The target was the hydrogenase maturation peptidase HycI from unclassified Elusimicrobiota, possibly a single domain of it.

Target sequence: MDEEIKKEITPEGETVIVCIGSELRGDDGLGPYVGARLKAMGQAEGIRHKAMDQAQGLRREGEESKFEVINAFSVIENYLDKIISSKPRKLIIVDAAFFGGKPGEMKILPPDKLSSYKIVSTHSFPLEVLLGIIKEDLPDLKIVILGVQPENIDYKEGLSPDAKASAGEIIAFFNSL

Starting minibinder sequence: MTEEEKEMAFKARGLRIIYKKYKGKDNEKALKVLKKLASEKNLEKYLKMSDEELEKEFDEEIKQ

A model of the two together, with the target as the first chain:
């Protein structure tokens, strides 16, 4: 994964990661795939801390979570209030997008030029409008959109090999923080 | 405009109205109403309405 992409998706202060897509539409399932794995790692980390505290009778030294994960699937509009009330400094969107790259290729998409790309999972509501609404309440919010080029969005479950490899790189990066 | 383009235009306009008017508890119901109305045929009647008329339509549908 490019160092410039890593820099853009590195958490900064209160950070929310929103994963978008549909598991029923081929590589459009990339966002939910990433979101599920990131949420599972956060739950497992919390369980390990709790079990360690009980076994040792010690107070946990705080290691704060670096980010919150919202697996919004194709209904990000239902999470606007949750995103805004979290008061994040940085919002990271993970989604499939056709930007003229090769399957699995990653790109940081400018939030103000999303109409220049085919954002697959925004077919319910325009993502630009949703992000604009969030920015109205949080004008200093940094929005980063990580697009992953799909091979296909056919009506079937499962990621293509290239999409799955890219999802794995994204998951590994956030897990390394 | 294609039917798909009409649907997206209506959804974008409706979403802005809903979020600004129905902040908080009511916007989940309003979002469900917007999705329901957006799935109807003949969206042109909604596209011709003023924002105030659309807000009234949402209010009436939410009460049902």
């Amino acid at each position: 994964m490019d160092e410039e992409i890593k820099k853009e998706i590195t958490p900064e202060g209160e950070t929310v990661i929103v994963c978008i897509g549909s598991e029923l539409r081929g590589d459009d399932g990339l966002g939910p795939y990433v979101g599920a794995r990131l949420k599972a790692m956060g739950q497992a980390e919390g369980i390990r801390h709790k079990a360690m505290d009980q076994a040792q009778g010690l107070r946990r030294e705080g290691e704060e979570s670096k980010f919150e994960v919202i697996n919004a699937f194709s209904v990000i509009e239902n999470y606007l209030d949750k995103i805004i009330s979290s008061k994040p400094r940085k919002l990271i969107i993970v989604d499939a997008a056709f930007f003229g790259g090769k399957p699995g290729e990653m790109k940081i998409l400018p939030p103000d030029k999303l109409s220049s790309y085919k954002i697959v999972s925004t077919h319910s509501f325009p993502l630009e409008v949703l992000l604009g609404i969030i920015k109205e309440d949080l004008p200093d919010l940094k929005i980063v959109i990580l697009g992953v080029q799909p091979e296909n969005i056919d009506y079937k479950e499962g990621l293509s090999p290239d999409a799955k490899a890219s999802a794995g790189e994204i998951i590994a990066f956030f897990n390394s923080l | 405009m294609t039917e798909e383009e009409k649907e997206m235009a209506f959804k974008a306009r409706g979403l802005r109205i809903i979020y600004k008017k129905y902040k908080g508890k009511d916007n989940e119901k309003a979002l469900k109403v917007l999705k329901k109305l957006a799935s109807e045929k003949n969206l042109e009647k909604y596209l011709k309405m003023s924002d105030e008329e659309l807000e009234k339509e949402f209010d009436e549908e939410i009460k049902q």

All structures were computed, and each mutation's effect was inferred from the predicted interface rather than measured.

Trial 1 evaluated M8->Y, in the binder's first helix, and the predicted effect on binding was favorable. Methionine had rested against target P126, and tyrosine kept that contact while also reaching V129, probably because a broad ring covered more of this nonpolar patch. The backbone of binder G24 also gained a hydrogen bond to target D81. This design became the current lead.

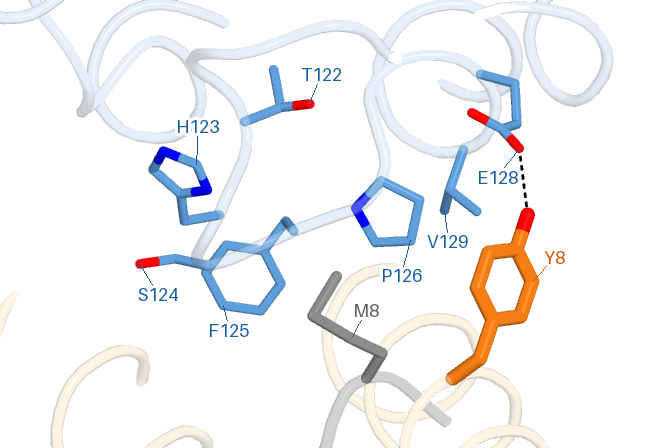
M8->Y near target F125, P126, E128 and V129, with the old side chain in gray, the new one in orange and target residues in blue. The close-ups each come from a single predicted structure, whose polar contacts are dashed; the text goes by what most predictions agree on, which may be fewer bonds.

Trial 2 made Y19->A in the same helix, and predicted affinity was reduced. The tyrosine had lain against target L80, D81, I84 and I133 and hydrogen-bonded to D137. Alanine offers neither the ring nor the hydroxyl, and the variant could not be placed reliably on the target. The current lead stayed.

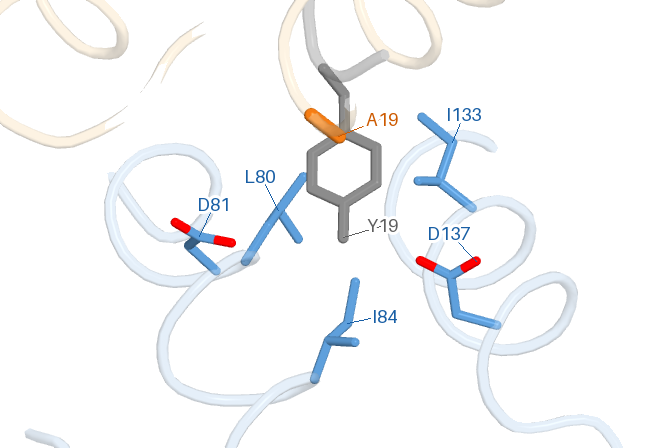
Y19->A with target L80, D81, I84, I133 and D137.

Given L34->I in the second helix, trial 3 was expected to bind better. Both side chains touched target F125. Elsewhere, binder K25 came against target D81, while Y8 lost target V129 and G24 lost its hydrogen bond. These contacts did not clearly explain the gain. I34 joined Y8 in the current lead.

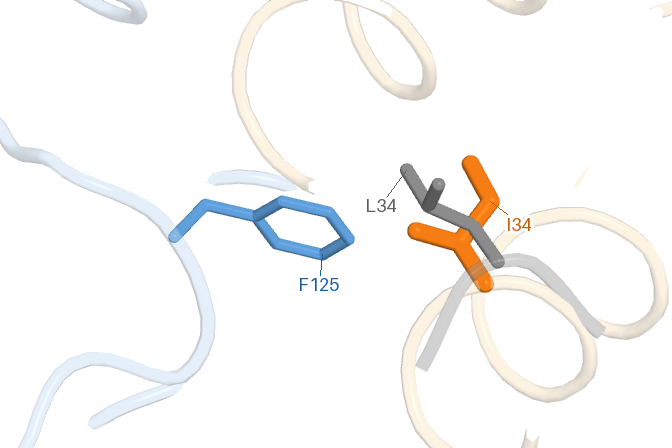
L34->I beside target F125.

Trial 4 tested Y19->R, and the predicted effect was unfavorable. Arginine formed salt bridges with target D81 and D137 and still touched I133, but gave up L80 and I84. Binder K25 also left target D81, while Y8 regained V129. Pairing with the acids apparently could not replace a ring on the hydrophobic surface, and Y19 was retained.

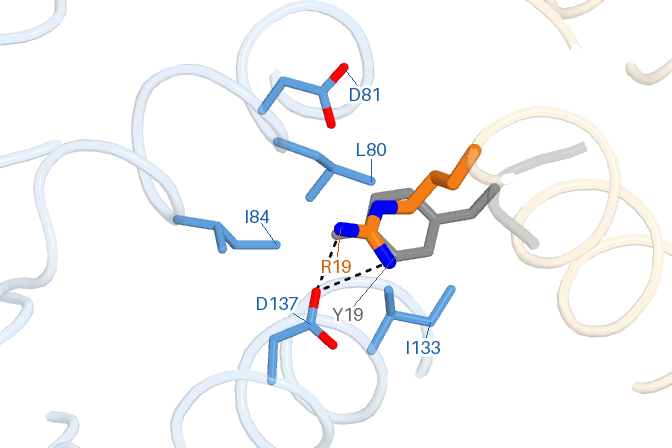
Y19->R among target L80, D81, I84, I133 and D137.

Trial 5 combined Y8->H, K11->H and K35->I, and modelled affinity fell sharply. In the current lead, Y8 touched target P126 and hydrogen-bonded to E128. Binder K11 and K35 both lay against target S124 and F125, with K11 bonding to the S124 backbone and K35 forming a salt bridge with E77. No dependable binding arrangement emerged for the variant, so the blame could not be divided, and all three mutations were dropped.

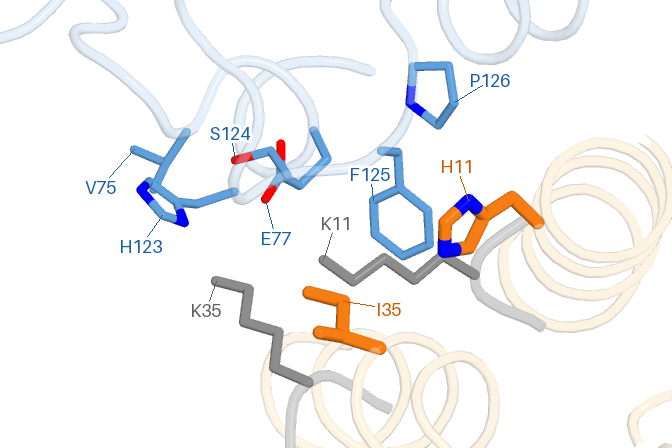
K11->H and K35->I around target E77, S124, F125 and P126.

With K25->E in the binder's loop, trial 6 was expected to bind more weakly. Lysine had touched target D81, whereas glutamate made no lasting contact with the target, plausibly because the two acids repelled each other. Binder Y8 regained target V129, but the current lead stayed.

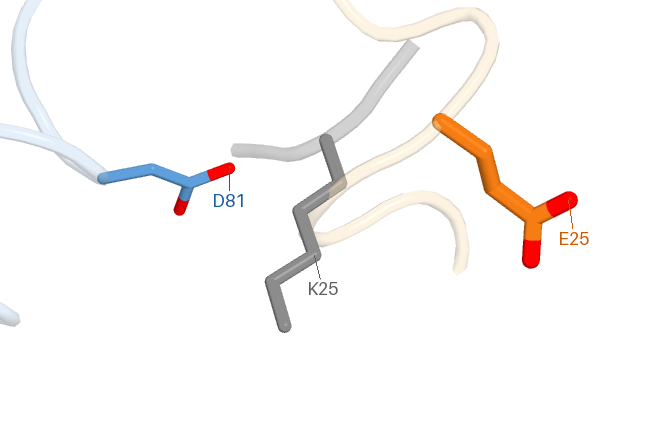
K25->E near target D81.

Trial 7 paired K11->N with I34->S, and the prediction was strongly unfavorable. Both original side chains had leaned on target F125, and the variant's position on the target was left uncertain. Short polar residues probably offered that ring too little nonpolar surface, though their separate effects were unknown. Neither was kept.

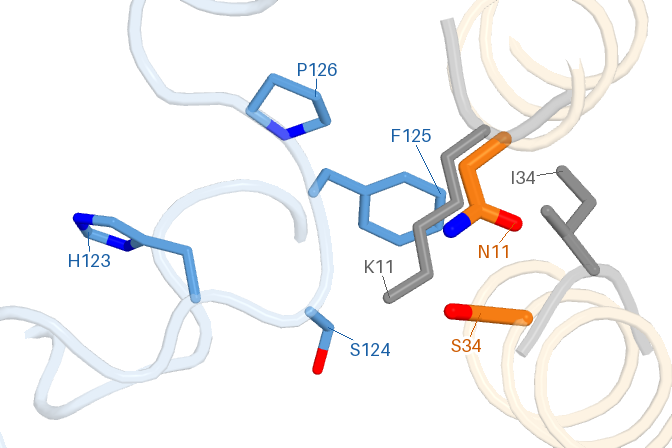
K11->N and I34->S near target S124, F125 and P126, with the variant laid onto the earlier design's pose.

After K11->N, Y19->W and K23->R in trial 8, predicted affinity was lower. N11 still touched target F125 but lost S124. W19 covered target L80, D81, I84 and I133 without tyrosine's hydrogen bond to D137, while R23 turned a glancing loop contact into a salt bridge with that aspartate. Binder R16 also left target I133, and K25 left D81. The lost hydrogen bonds may have mattered, but no single mutation could be blamed, and the set was discarded.

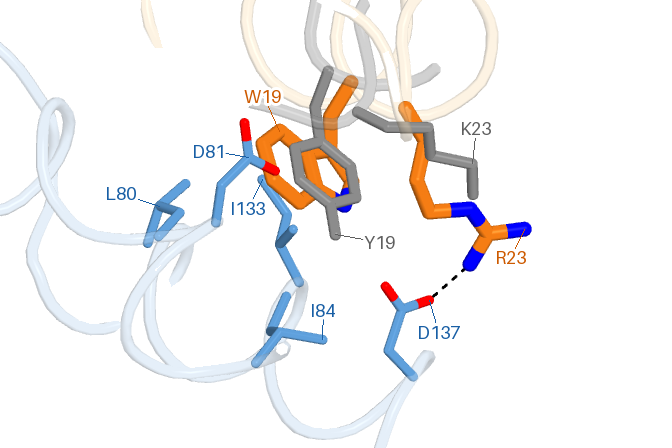
Y19->W and K23->R with target L80, D81, I84, I133 and D137.

Trial 9 repeated Y19->A, now alongside I34, and binding was expected to be greatly diminished. Without the ring against target L80, I84 and I133 or the hydroxyl bonded to D137, the binder again found no reliable placement. This reinforced the reading of Y19 as an anchor, and it stayed.

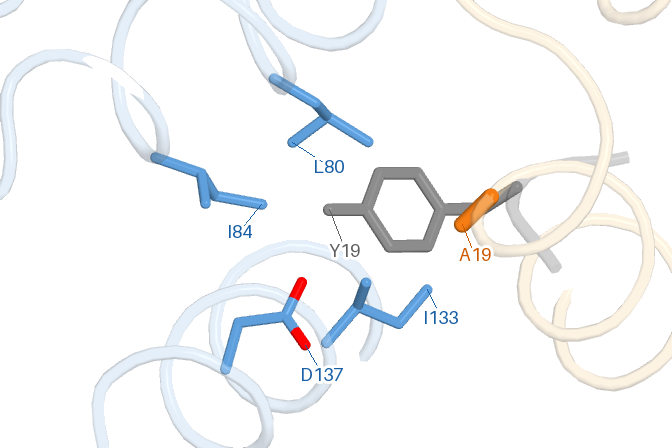
Y19->A facing target L80, I84, I133 and D137.

Trial 10 evaluated K11->I, A12->I and R16->G, and the computed effect was strongly unfavorable. Binder K11 had engaged target S124 and F125, A12 had touched V129, and R16 had lain on I133 while pairing with E136. The variant's docking was too uncertain to interpret. Branched side chains may have crowded the interface, or glycine may have loosened the helix. None was carried forward.

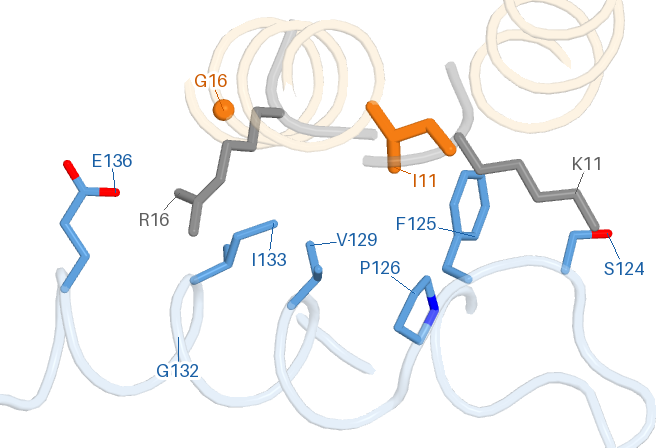
K11->I and R16->G along target S124, F125, V129, I133 and E136.

Predicted affinity after Y8->E, K11->L and I34->L in trial 11 was much reduced. E8 only grazed target P126 and V129, and it replaced the hydrogen bond to E128 with a nearby like charge. Both leucines touched target F125, but L11 lost S124. Binder K23 gained a salt bridge with target D81 as K25 left it. The missing tyrosine was a plausible cause, though not isolated here, and the current lead stayed.

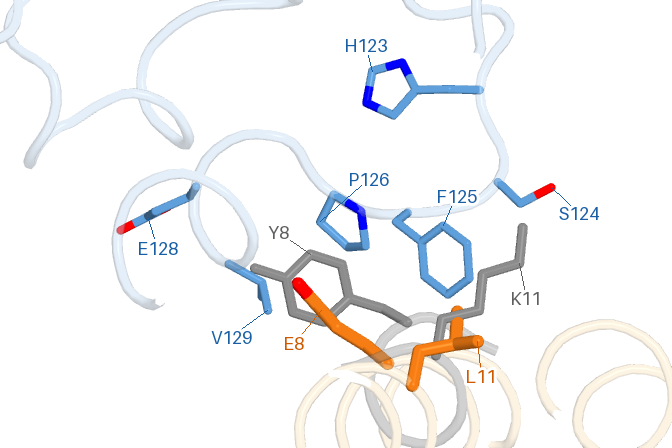
K11->L and Y8->E near target S124, F125, P126, E128 and V129.

Given G24->I in the loop, trial 12 was expected to bind far more weakly. Glycine had only brushed target D81, whereas isoleucine pressed against it, and binder K25 lost its contact there. The loop may have needed glycine's backbone freedom, and a hydrocarbon side chain is a poor partner for a carboxylate. G24 was retained.

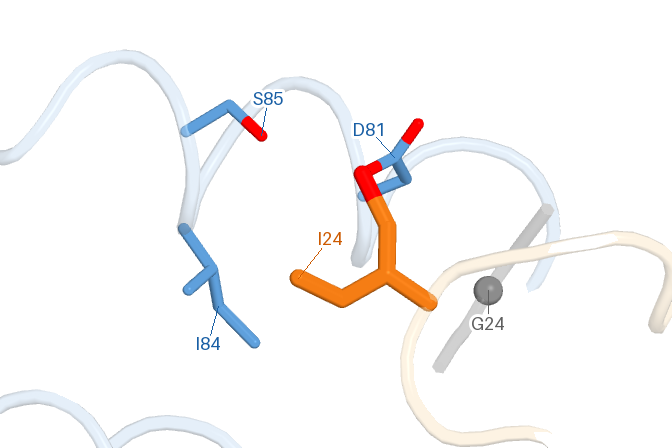
G24->I beside target D81, I84 and S85.

Trial 13 tested Y8->N with Y19->N, and the forecast for binding was strongly unfavorable. N8 scarcely reached target P126, and N19 only skimmed L80, I133 and D137. The hydrogen bonds to target E128 and D137 were gone, as was binder K25's contact with D81. Asparagine can donate hydrogen bonds but seemed too short to stand in for these rings, and both tyrosines stayed.

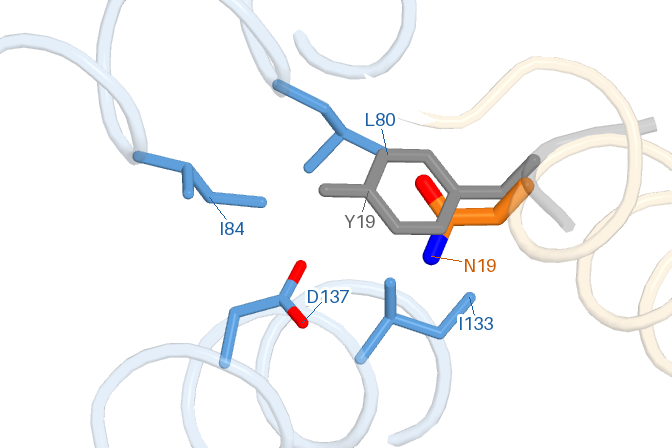
Y19->N with target L80, I84, I133 and D137.

After L15->I, G24->N and L31->D in trial 14, modelled affinity dropped steeply. Binder L15 had sat against target F125, L130 and I133, G24 near D81, and L31 against E77 and F125. The variant yielded no trustworthy complex. An aspartate between an acid and an aromatic ring was a likely liability, but the other mutations could have contributed. All were set aside.

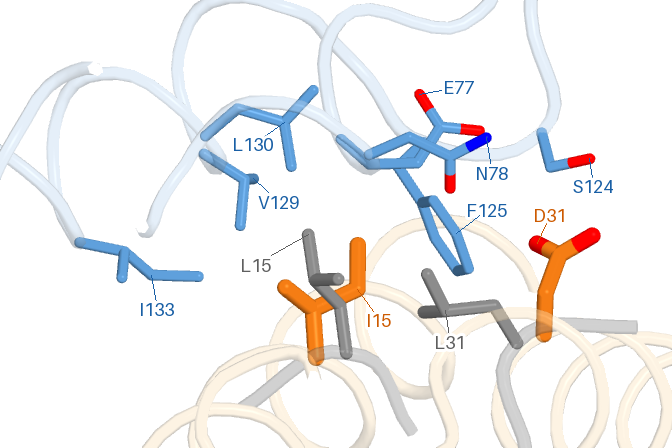
L15->I and L31->D near target E77, F125, L130 and I133.

With K11->M and L31->F, trial 15 was expected to bind better. M11 gave up the hydrogen bond to target S124 and lay against F125 and P126, while F31 kept leucine's contacts with E77 and F125. Binder L15 gained target V129, and both Y19 and the G24 backbone hydrogen-bonded to D81, although Y19 left I84 and K25 left D81. A flexible nonpolar chain and a larger ring may have enclosed target F125 better, but neither was tested alone. Both entered the current lead.

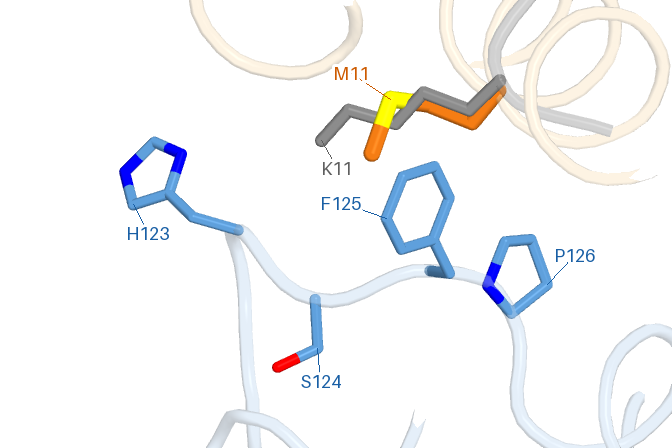
K11->M beside target S124, F125 and P126.

Trial 16 evaluated L15->P, R16->K and I34->V, and the predicted effect was strongly favorable. P15 kept only target F125, giving up V129, L130 and I133. K16 held target V129 and I133 without arginine's salt bridge to E136, V34 stayed on F125, and binder A12 left V129. Meanwhile, binder Y19 settled against target D81 and I84, and N27 gained a hydrogen bond to D81.

The mutated residues' own contacts did not explain so large a gain. Proline usually disrupts helices, but a bend or the smaller side chains may have let the binder seat differently. All three mutations were carried into the current lead.

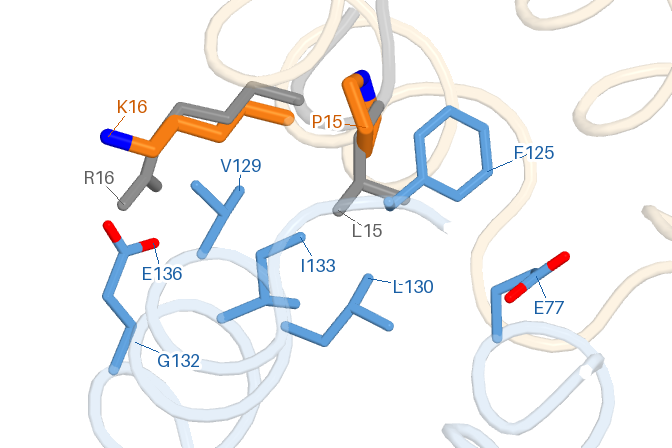
L15->P and R16->K with target F125, V129, L130, I133 and E136.

After Y8->N alone in trial 17, predicted affinity was greatly reduced. Tyrosine had lain against target P126 and E128 and hydrogen-bonded to the latter, while asparagine held no consistent contact. Binder K35 also lost its salt bridge with target E77, though P15 gained V129 and F31 gained L80. Position 8 appeared to need reach and nonpolar surface, and Y8 stayed.

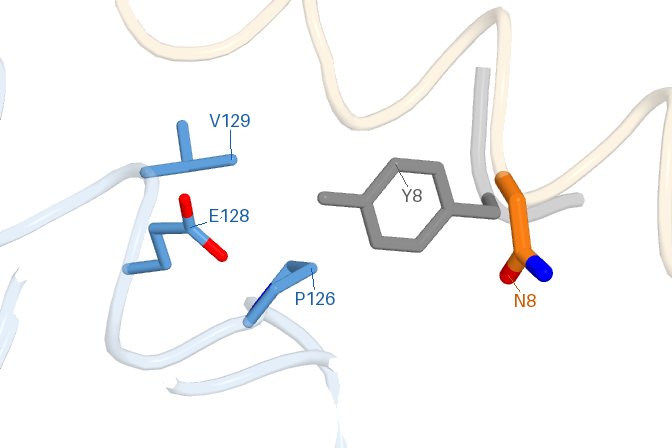
Y8->N near target P126, E128 and V129.

Given V34->Y, trial 18 was expected to show diminished binding. Tyrosine touched target F125 just as valine had, and binder P15 gained target V129 and L130, so the contacts did not account for the decline. The ring may have been too bulky for a site already shared with binder F31. V34 was retained.

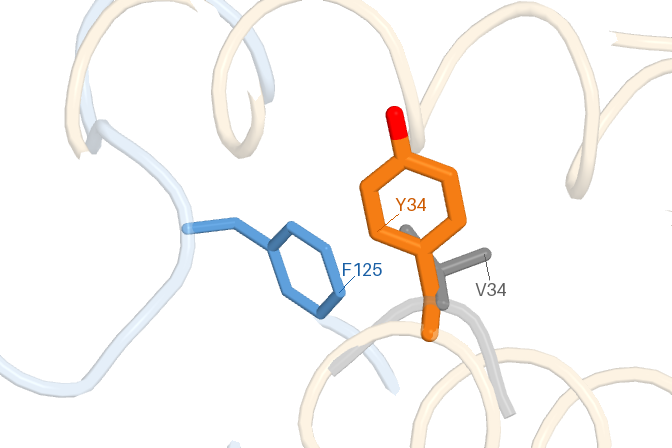
V34->Y beside target F125.

The best design was that of trial 16, which differed from the start by M8->Y, K11->M, L15->P, R16->K, L31->F and L34->V. It was predicted to bind far better than the starting minibinder, and its interface was modelled with confidence.

Final sequence: MTEEEKEYAFMARGPKIIYKKYKGKDNEKAFKVVKKLASEKNLEKYLKMSDEELEKEFDEEIKQ

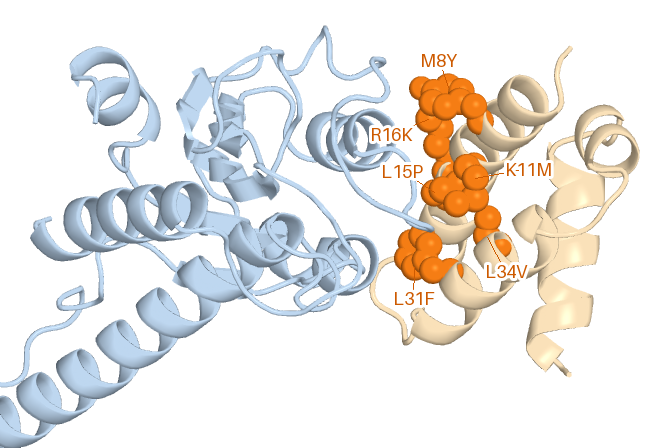
The whole final complex, with the target in pale blue, the binder in pale orange and side chains that differ from the start as orange spheres.

Overall, the predictions favored nonpolar cover around target F125, supplied by binder M11, P15, F31, V34 and the stem of K35, which also paired with target E77. Position 34 did best with a compact branched side chain. Tyrosines flanked this cluster, each combining a ring with a hydrogen bond: Y8 at target P126 and E128, and Y19 at L80, I84, I133 and D81. Binder K16 covered target V129 and I133. In the loop, the favored design kept G24 and offered hydrogen-bond donors or positive charge to the target's acids, with G24 and N27 meeting D81 and K23 meeting D137.

The predictions argued against shortening either tyrosine, trading Y19 for salt bridges, placing a bulky residue at 24 or 34, and putting an acid near target D81. Short polar residues around target F125 also fared poorly, though only in combinations. The support for M11, P15, K16, F31 and V34 likewise came from grouped mutations, so they were favored as sets, with their individual contributions unresolved.